# Minibinder mutations against a Bacillota transcriptional repressor

The target is a transcriptional repressor from Bacillota.

Target sequence: MIYEGVLAALASNNCKLTPQRREILKVIVRAKTHLSARQIFDRLRKKYPQMSFDTVYRTLAILKELHIINLVDFRDGRSRYELNRHQDHDHRIICLKCGGAWKLPECPVKNLTSVNNLDDFKVTGHRFDIFGYCRSCQS

Starting binder sequence: DEARLERRARRILRAILGPELERLRIRFGRSTNKKGETMVVIYLYDEKGEIAYRAEFKYKDILPN

Backbone model:
């Protein structure tokens, strides 16, 4: 569902992914969490031994420019890529199997300052995601 | 100041998750949003190594100035 939605949005903007680039996007969508470029390449190499690391890296740059994926820099100097699922002030429950996402009925941060003595914080934007398995994926 | 950033982020997360936070493994990352603002991205994993939560806050909200 998420994968098809991304492809439809790209097509609506006259952007068509090559078959190789579609496979790279599929790896990112299926992972549900962050991956390094190396991890993406390694997962693809078994099925597509002809795929170069450069093809992976160039595709990630395109997807990042289009805001389809995020680049996250960790302290160890290694970069990771993840699917961009949300907008600012977004709180969701995400199914790790199907990728379905539902909006939380209440903001988990709304009572932050008054309940836990956090008066020195001014939160102007946040996202909070909870991961699990939806009813249909619990088998 | 990374240590200060992590301490303050943990205070926010503890307020949200309570005692569960102490059983989670935490990784801190940074990203840039569409507006060019630096974000603190926080991944929280359960004891099996499976992601349980992801939080994202503006860097300036955690470490102003």
């Amino acid at each position: 569902m998420i994968y098809e939605g991304v492809l439809a949005a790209l097509a609506s903007n006259n952007c068509k992914l090559t078959p190789q680039r579609r496979e790279i996007l599929k790896v990112i969508v299926r992972a549900k969490t962050h991956l390094s470029a190396r991890q993406i390449f390694d997962r693809l190499r078994k099925k597509y031994p002809q795929m170069s690391f450069d093809t992976v890296y160039r595709t990630l740059a395109i997807l990042k420019e289009l805001h389809i994926i995020n680049l996250v820099d960790f302290r160890d100097g290694r970069s990771r890529y993840e699917l961009n699922r949300h907008q600012d002030h977004d709180h969701r429950i995400i199914c790790l199997k199907c990728g379905g996402a539902w909006k939380l009925p209440e903001c988990p941060v709304k009572n932050l300052t008054s309940v836990n003595n956090l008066d020195d914080f001014k939160v102007t934007g946040h996202r909070f995601d909870i991961f699990g398995y939806c009813r249909s994926c619990q088998s | 100041d990374e240590a200060r950033l992590e301490r303050r982020a943990r205070r926010i997360l503890r307020a949200i998750l309570g005692p569960e936070l102490e059983r989670l493994r935490i990784r801190f990352g940074r990203s840039t949003n569409k507006k060019g603002e630096t974000m603190v991205v926080i991944y929280l994993y359960d004891e099996k190594g499976e992601i349980a939560y992801r939080a994202e806050f503006k860097y300036k909200d955690i470490l102003p100035n």

All structures and binding changes here come from a computational model that assesses predicted interfaces, not from measurement.

## Design 1

Q: With the starting binder as the reference, what follows from Arg11→Val in its helix plus Glu50→Ser in a loop?

A: The rank is about the same, so the reference stays. Val11 still packs against target Leu118 but loses arginine's contact with target Phe121 and salt bridge to Asp120. Ser50 gives up glutamate's contacts with target Leu96 and Tyr133. These interactions appear dispensable here, though paired mutations can mask each other.

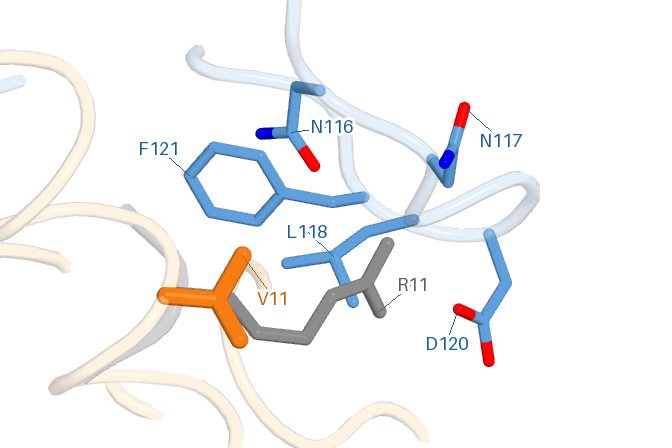
Arg11→Val near target Leu118, Asp120 and Phe121, with the old side chain gray, the new one orange and target residues blue. The close-ups each come from a single predicted structure, whose polar contacts are dashed; only those that persist from model to model count as bonds in the text.

## Design 2

Q: How does the binder fare with Arg11→Lys alone?

A: Predicted binding is essentially unchanged, and the mutation is not kept. Lysine retains the positive charge but only grazes target Leu118 and forms no salt bridge, again suggesting that the bridge contributes little.

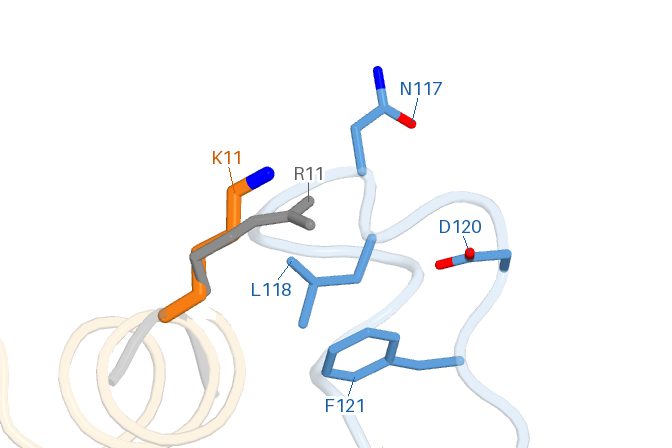
Arg11→Lys beside target Leu118, Asp120 and Phe121.

## Design 3

Q: What does Ala55→Val do in the binder's third strand?

A: It ranks level with the reference, which stays. Both side chains rest against target Phe128, so a somewhat larger nonpolar group seems to fit without adding much.

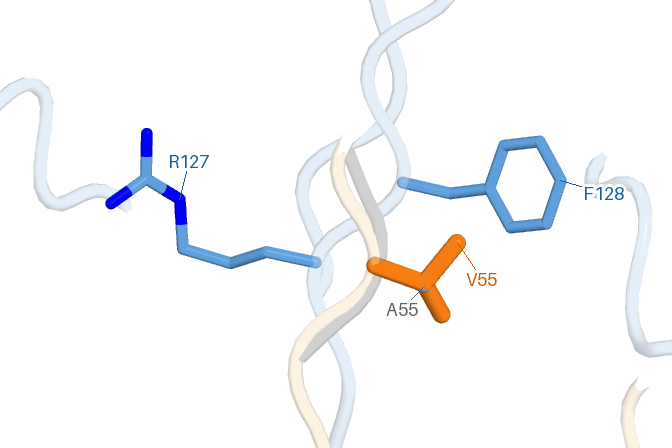
Ala55→Val with target Arg127 and Phe128.

## Design 4

Q: What is the effect of Ala52→Lys in the same strand?

A: This design ranks higher and becomes the reference. Lysine keeps alanine's backbone hydrogen bond to target Phe131 and adds no contact. Binder Arg54 no longer sits near the like-charged target Arg127, but that also happens in design 1 without benefit, so the contacts leave the gain unexplained.

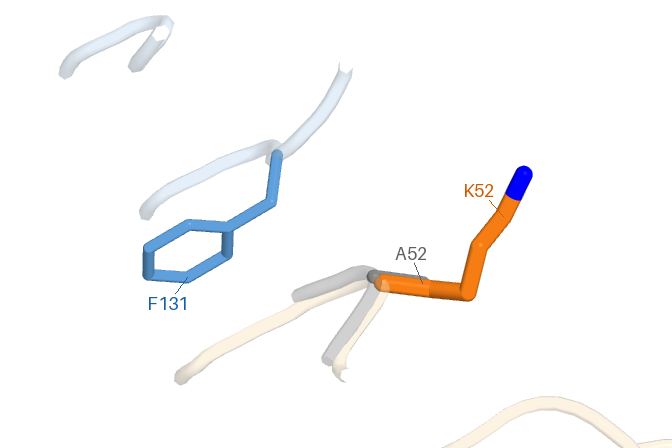
Ala52→Lys beside target Phe131.

## Design 5

Q: How do the helix mutations Glu2→Gln and Arg11→Val fare together?

A: The ranking hardly moves, and neither is kept. Glu2 only brushes target Arg75, whereas Gln2 packs against it and forms a hydrogen bond. Val11 again holds only target Leu118. The changes may offset each other, or both may matter little.

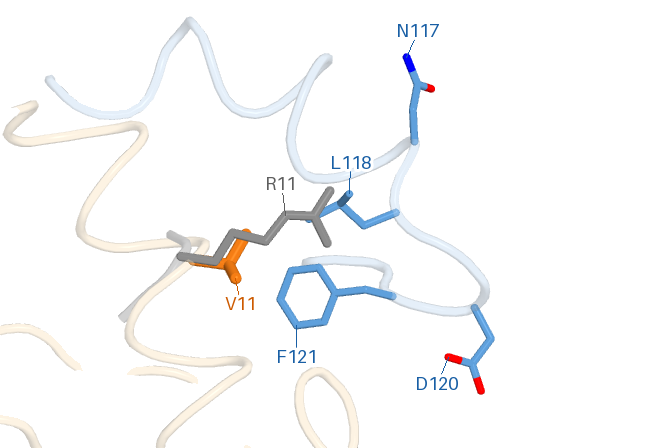
Arg11→Val near target Leu118, Asp120 and Phe121.

## Design 6

Q: What happens with Ala55→Glu?

A: It is predicted to impair binding severely and is dropped. Alanine lies against target Phe128, but with glutamate the model cannot place the binder reliably. Since valine is tolerated, the likely problem is burying a charge against an aromatic ring.

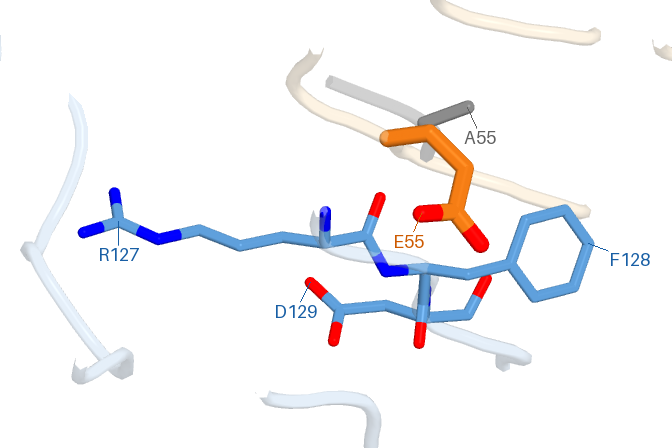
Ala55→Glu, laid onto the reference's pose, with target Arg127, Phe128 and Asp129.

## Design 7

Q: Where does Arg11→Asn rank?

A: It ranks lower, so Arg11 stays. Asparagine loses target Asp120 and Phe121 and scarcely reaches Leu118. Lysine does the same without penalty, so contacts alone do not explain this. Asparagine may suffer from having less nonpolar surface than arginine, lysine or valine.

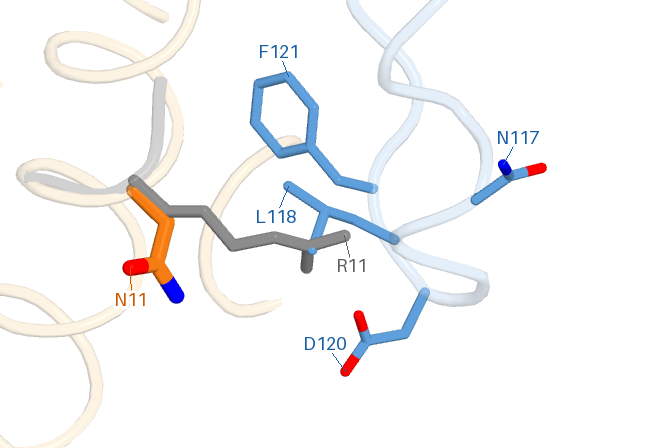
Arg11→Asn beside target Leu118, Asp120 and Phe121.

## Design 8

Q: What comes of combining Glu2→Gln with Arg27→Leu in the first strand?

A: The pair is predicted to improve binding, and both mutations join Lys52 in the new reference. Gln2 packs against target Arg75. Arg27 touches target Phe74 and forms a salt bridge with Asp76, but lies near the positive Arg80. Leu27 packs against Phe74 and Asp76 without that repulsion. Binder Phe28 also gains a backbone hydrogen bond to target Arg75, and binder Val41 and Tyr43 pick up target Val72 and Thr33, respectively. The strands may seat better, though neither mutation is tested alone.

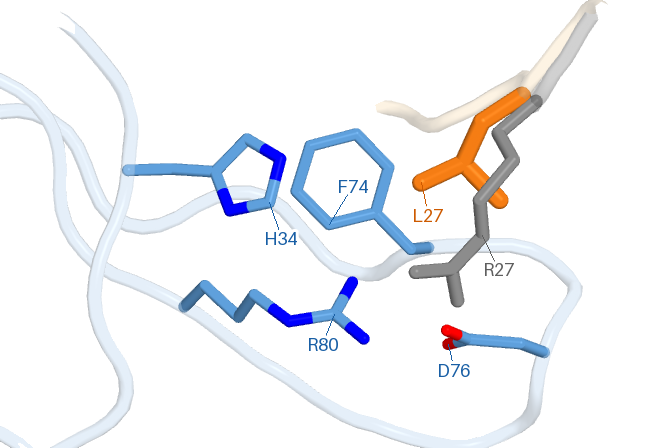
Arg27→Leu among target Phe74, Asp76 and Arg80.

## Design 9

Q: How does the loop mutation Lys34→Arg compare?

A: It ranks below the reference and is set aside. Both residues touch target His67, but contacts vanish elsewhere, including binder Leu17 with target Phe128 and the backbone bond from binder Phe28 to target Arg75. Arginine's broader tip may disturb how the binder sits.

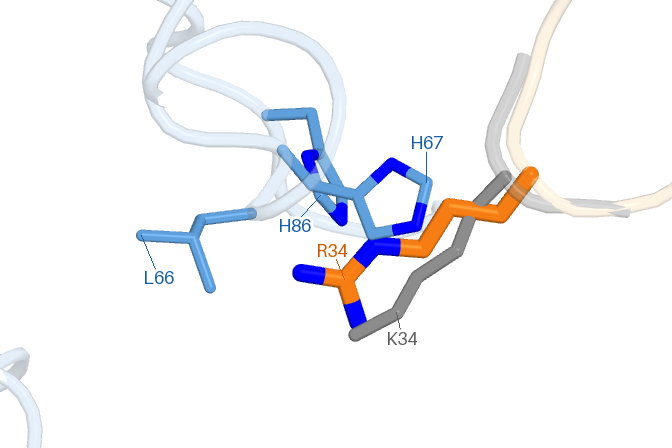
Lys34→Arg near target Leu66, His67 and His86.

## Design 10

Q: What does Ile62→Tyr do in the binder's terminal loop?

A: The model predicts impaired binding, so Ile62 stays. Isoleucine just skims target Phe121, while tyrosine packs against it and Asp120. The helix rearranges its contacts: binder Arg4, Leu5 and Glu6 engage target Asp120, Phe121 and Arg75, respectively, while Gln2 loses Arg75 and Arg11 loses Asp120 and Phe121. The ring may displace existing interactions more than it adds to them.

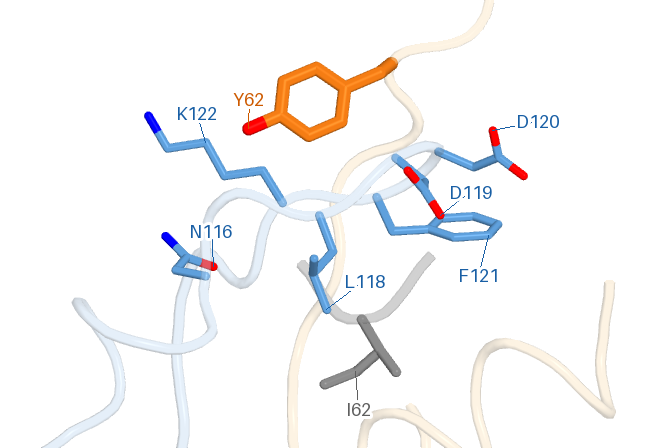
Ile62→Tyr near target Asp120 and Phe121, with the old binder laid onto the new pose.

## Design 11

Q: What follows from Leu17→Gln in the helix?

A: The design ranks far lower and is discarded. Leucine packs against target Phe128, whereas glutamine finds no lasting partner. The pose shifts, and binder Arg8 trades target Asp120 and Phe121 for Leu118 and Asp119. A nonpolar side chain here probably helps hold the helix in place.

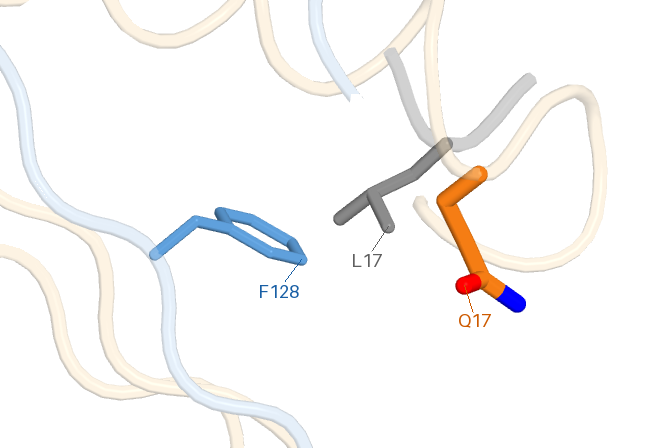
Leu17→Gln beside target Phe128.

## Design 12

Q: How does Gln2→Phe affect the binder?

A: Its rank falls steeply, and Gln2 is retained. Phenylalanine still contacts target Arg75, but the backbone bond between that residue and binder Phe28 disappears, as do binder Leu27's contact with target Asp76 and Tyr43's with Thr33. The bulky ring may unsettle the strand pairing, although these losses hardly explain so large a drop.

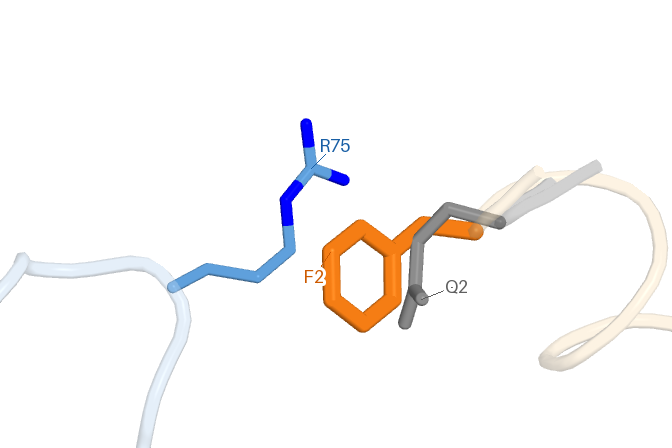
Gln2→Phe next to target Arg75.

## Design 13

Q: What is the result of Leu27→Glu?

A: It is predicted to impair binding and is not carried forward. Glutamate keeps target Phe74, loses Asp76, and adds a hydrogen bond to His34 and a salt bridge to Arg78. Meanwhile, binder Phe28 loses its backbone bond to target Arg75, and binder Val41 leaves target Val72. The new polar contacts apparently cannot repay the poorer fit.

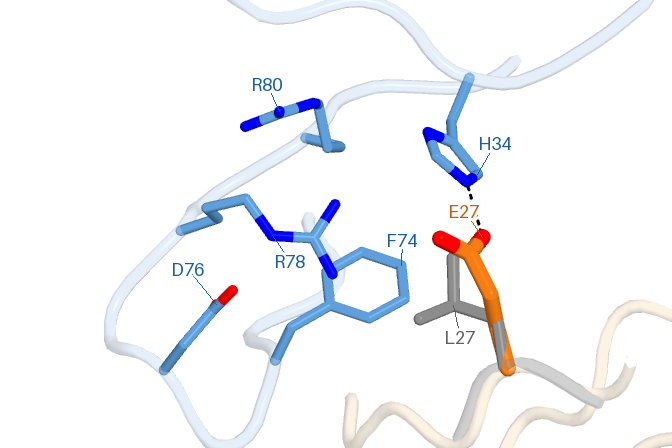
Leu27→Glu among target His34, Phe74, Asp76 and Arg78.

## Design 14

Q: Where does Glu50→Tyr place the design?

A: It ranks lower, leaving the reference unchanged. Glutamate packs against target Leu96 and Tyr133 and hydrogen-bonds to the latter, while tyrosine makes no stable contact. Serine loses these contacts too in design 1, with no net penalty, so the large ring itself may be at fault.

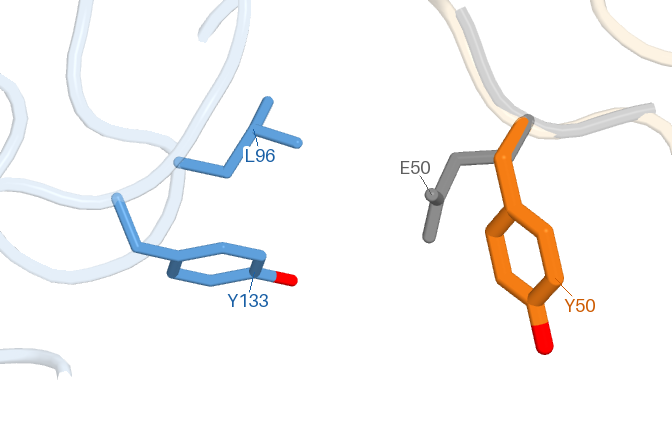
Glu50→Tyr near target Leu96 and Tyr133.

## Design 15

Q: What does Tyr43→His do in the second strand?

A: Predicted binding is impaired, so Tyr43 stays. Histidine preserves packing with target His34 and Phe74 and the hydrogen bond to Glu82, and adds one to His34. However, it no longer reaches target Thr33, and binder Ile51 loses target Leu96. The smaller, more polar ring probably fills this site less well.

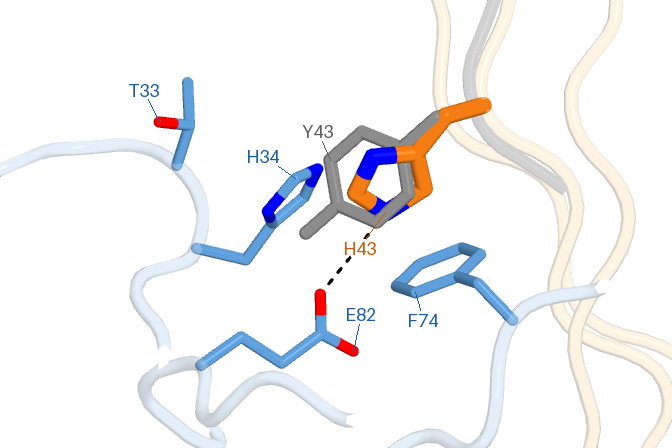
Tyr43→His among target Thr33, His34, Phe74 and Glu82.

## Design 16

Q: How do Lys34→Asn in the loop and Tyr53→Phe in the third strand fare together?

A: They rank much lower, and neither is kept. Asn34 retains lysine's contact with target His67 and adds a hydrogen bond. Phe53 packs against target Phe128 and Ile130, just as tyrosine does. Farther away, binder Leu27, Phe28 and Val41 lose target Asp76, Arg75 and Val72, respectively. The local contacts do not explain the drop, and neither mutation can be singled out.

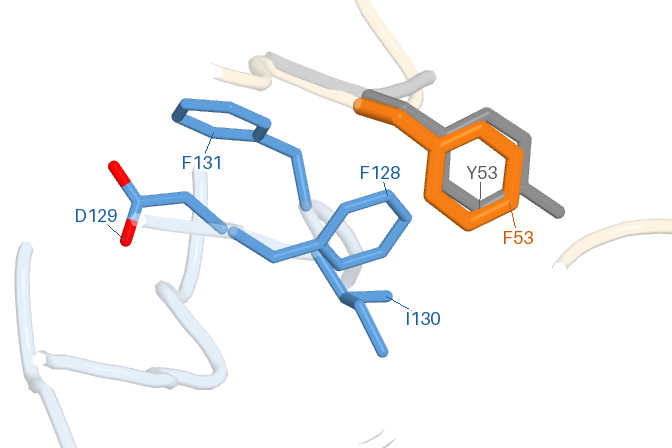
Tyr53→Phe beside target Phe128 and Ile130.

## Design 17

Q: What is the effect of Asp61→Leu at the end of the third strand?

A: It ranks higher and becomes the reference. Aspartate contacts target Lys122, Val123 and Thr124 and hydrogen-bonds to Thr124 and Gly125. Leucine instead packs against target Asp120 and Phe121, suggesting that the strand settles differently. Binder Arg4, Leu5 and Glu6 gain the same partners as in design 10, while Gln2 loses target Arg75 and Arg8 loses Asp120 and Phe121. Because design 10 ranks lower with those same gains, leucine's nonpolar packing and the altered strand are the likelier explanation.

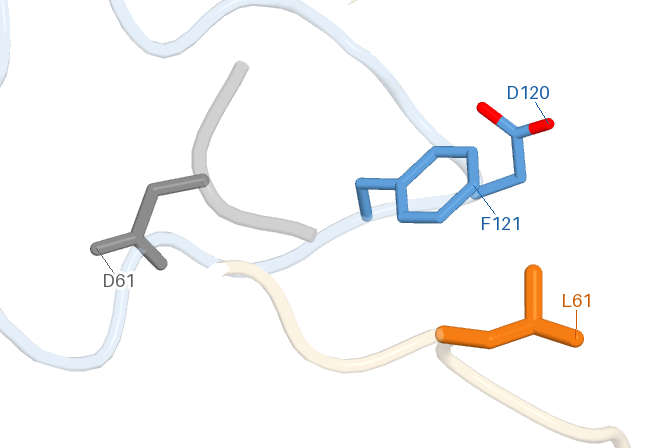
Asp61→Leu near target Asp120 and Phe121, with the old binder laid onto the new pose.

## The final design

Design 17 is the best overall, carrying Glu2→Gln, Arg27→Leu, Ala52→Lys and Asp61→Leu. It ranks far higher than the starting binder, and its interface is predicted with confidence.

Final binder sequence: DQARLERRARRILRAILGPELERLRILFGRSTNKKGETMVVIYLYDEKGEIKYRAEFKYKLILPN

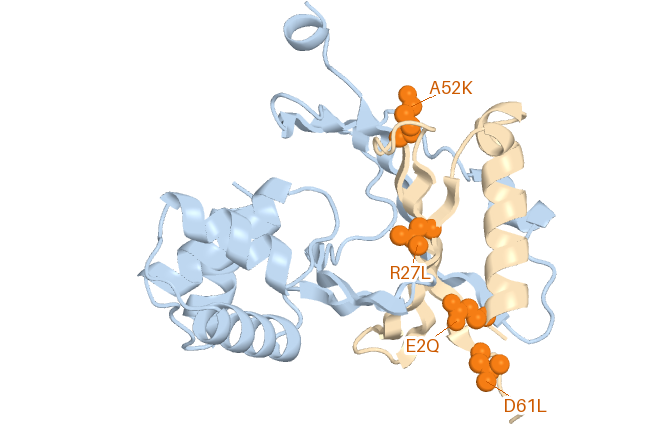
The final complex, with the target pale blue, the binder pale orange and the side chains that differ from the start as orange spheres.

## What this target wants from a binder

The predictions favor backbone pairing on both sides of the binder's sheet: the first strand with target Asp73 and Arg75, and the third strand and terminal loop along target Asp120 to Phe131.

Around that framework, they favor nonpolar side chains against the target's aromatic rings. These include binder Leu27 at target Phe74, Leu61 at Phe121, and Leu17 and a small residue at position 55 near Phe128, though those last two make no direct contact in the final pose. Binder Tyr43 is preferred to histidine for combining packing with a hydrogen bond to target Glu82. Lysine is favored over alanine at binder position 52 and over arginine at 34, for less evident reasons, while position 11 tolerates arginine, lysine or valine.

The predictions disfavor glutamine at binder position 17, glutamate at 27 or 55, asparagine at 11, the Asn34 and Phe53 combination, and the large rings tried at 2, 50 and 62. An added salt bridge or hydrogen bond is no guarantee of a higher rank, especially when strand pairing or packing is lost elsewhere.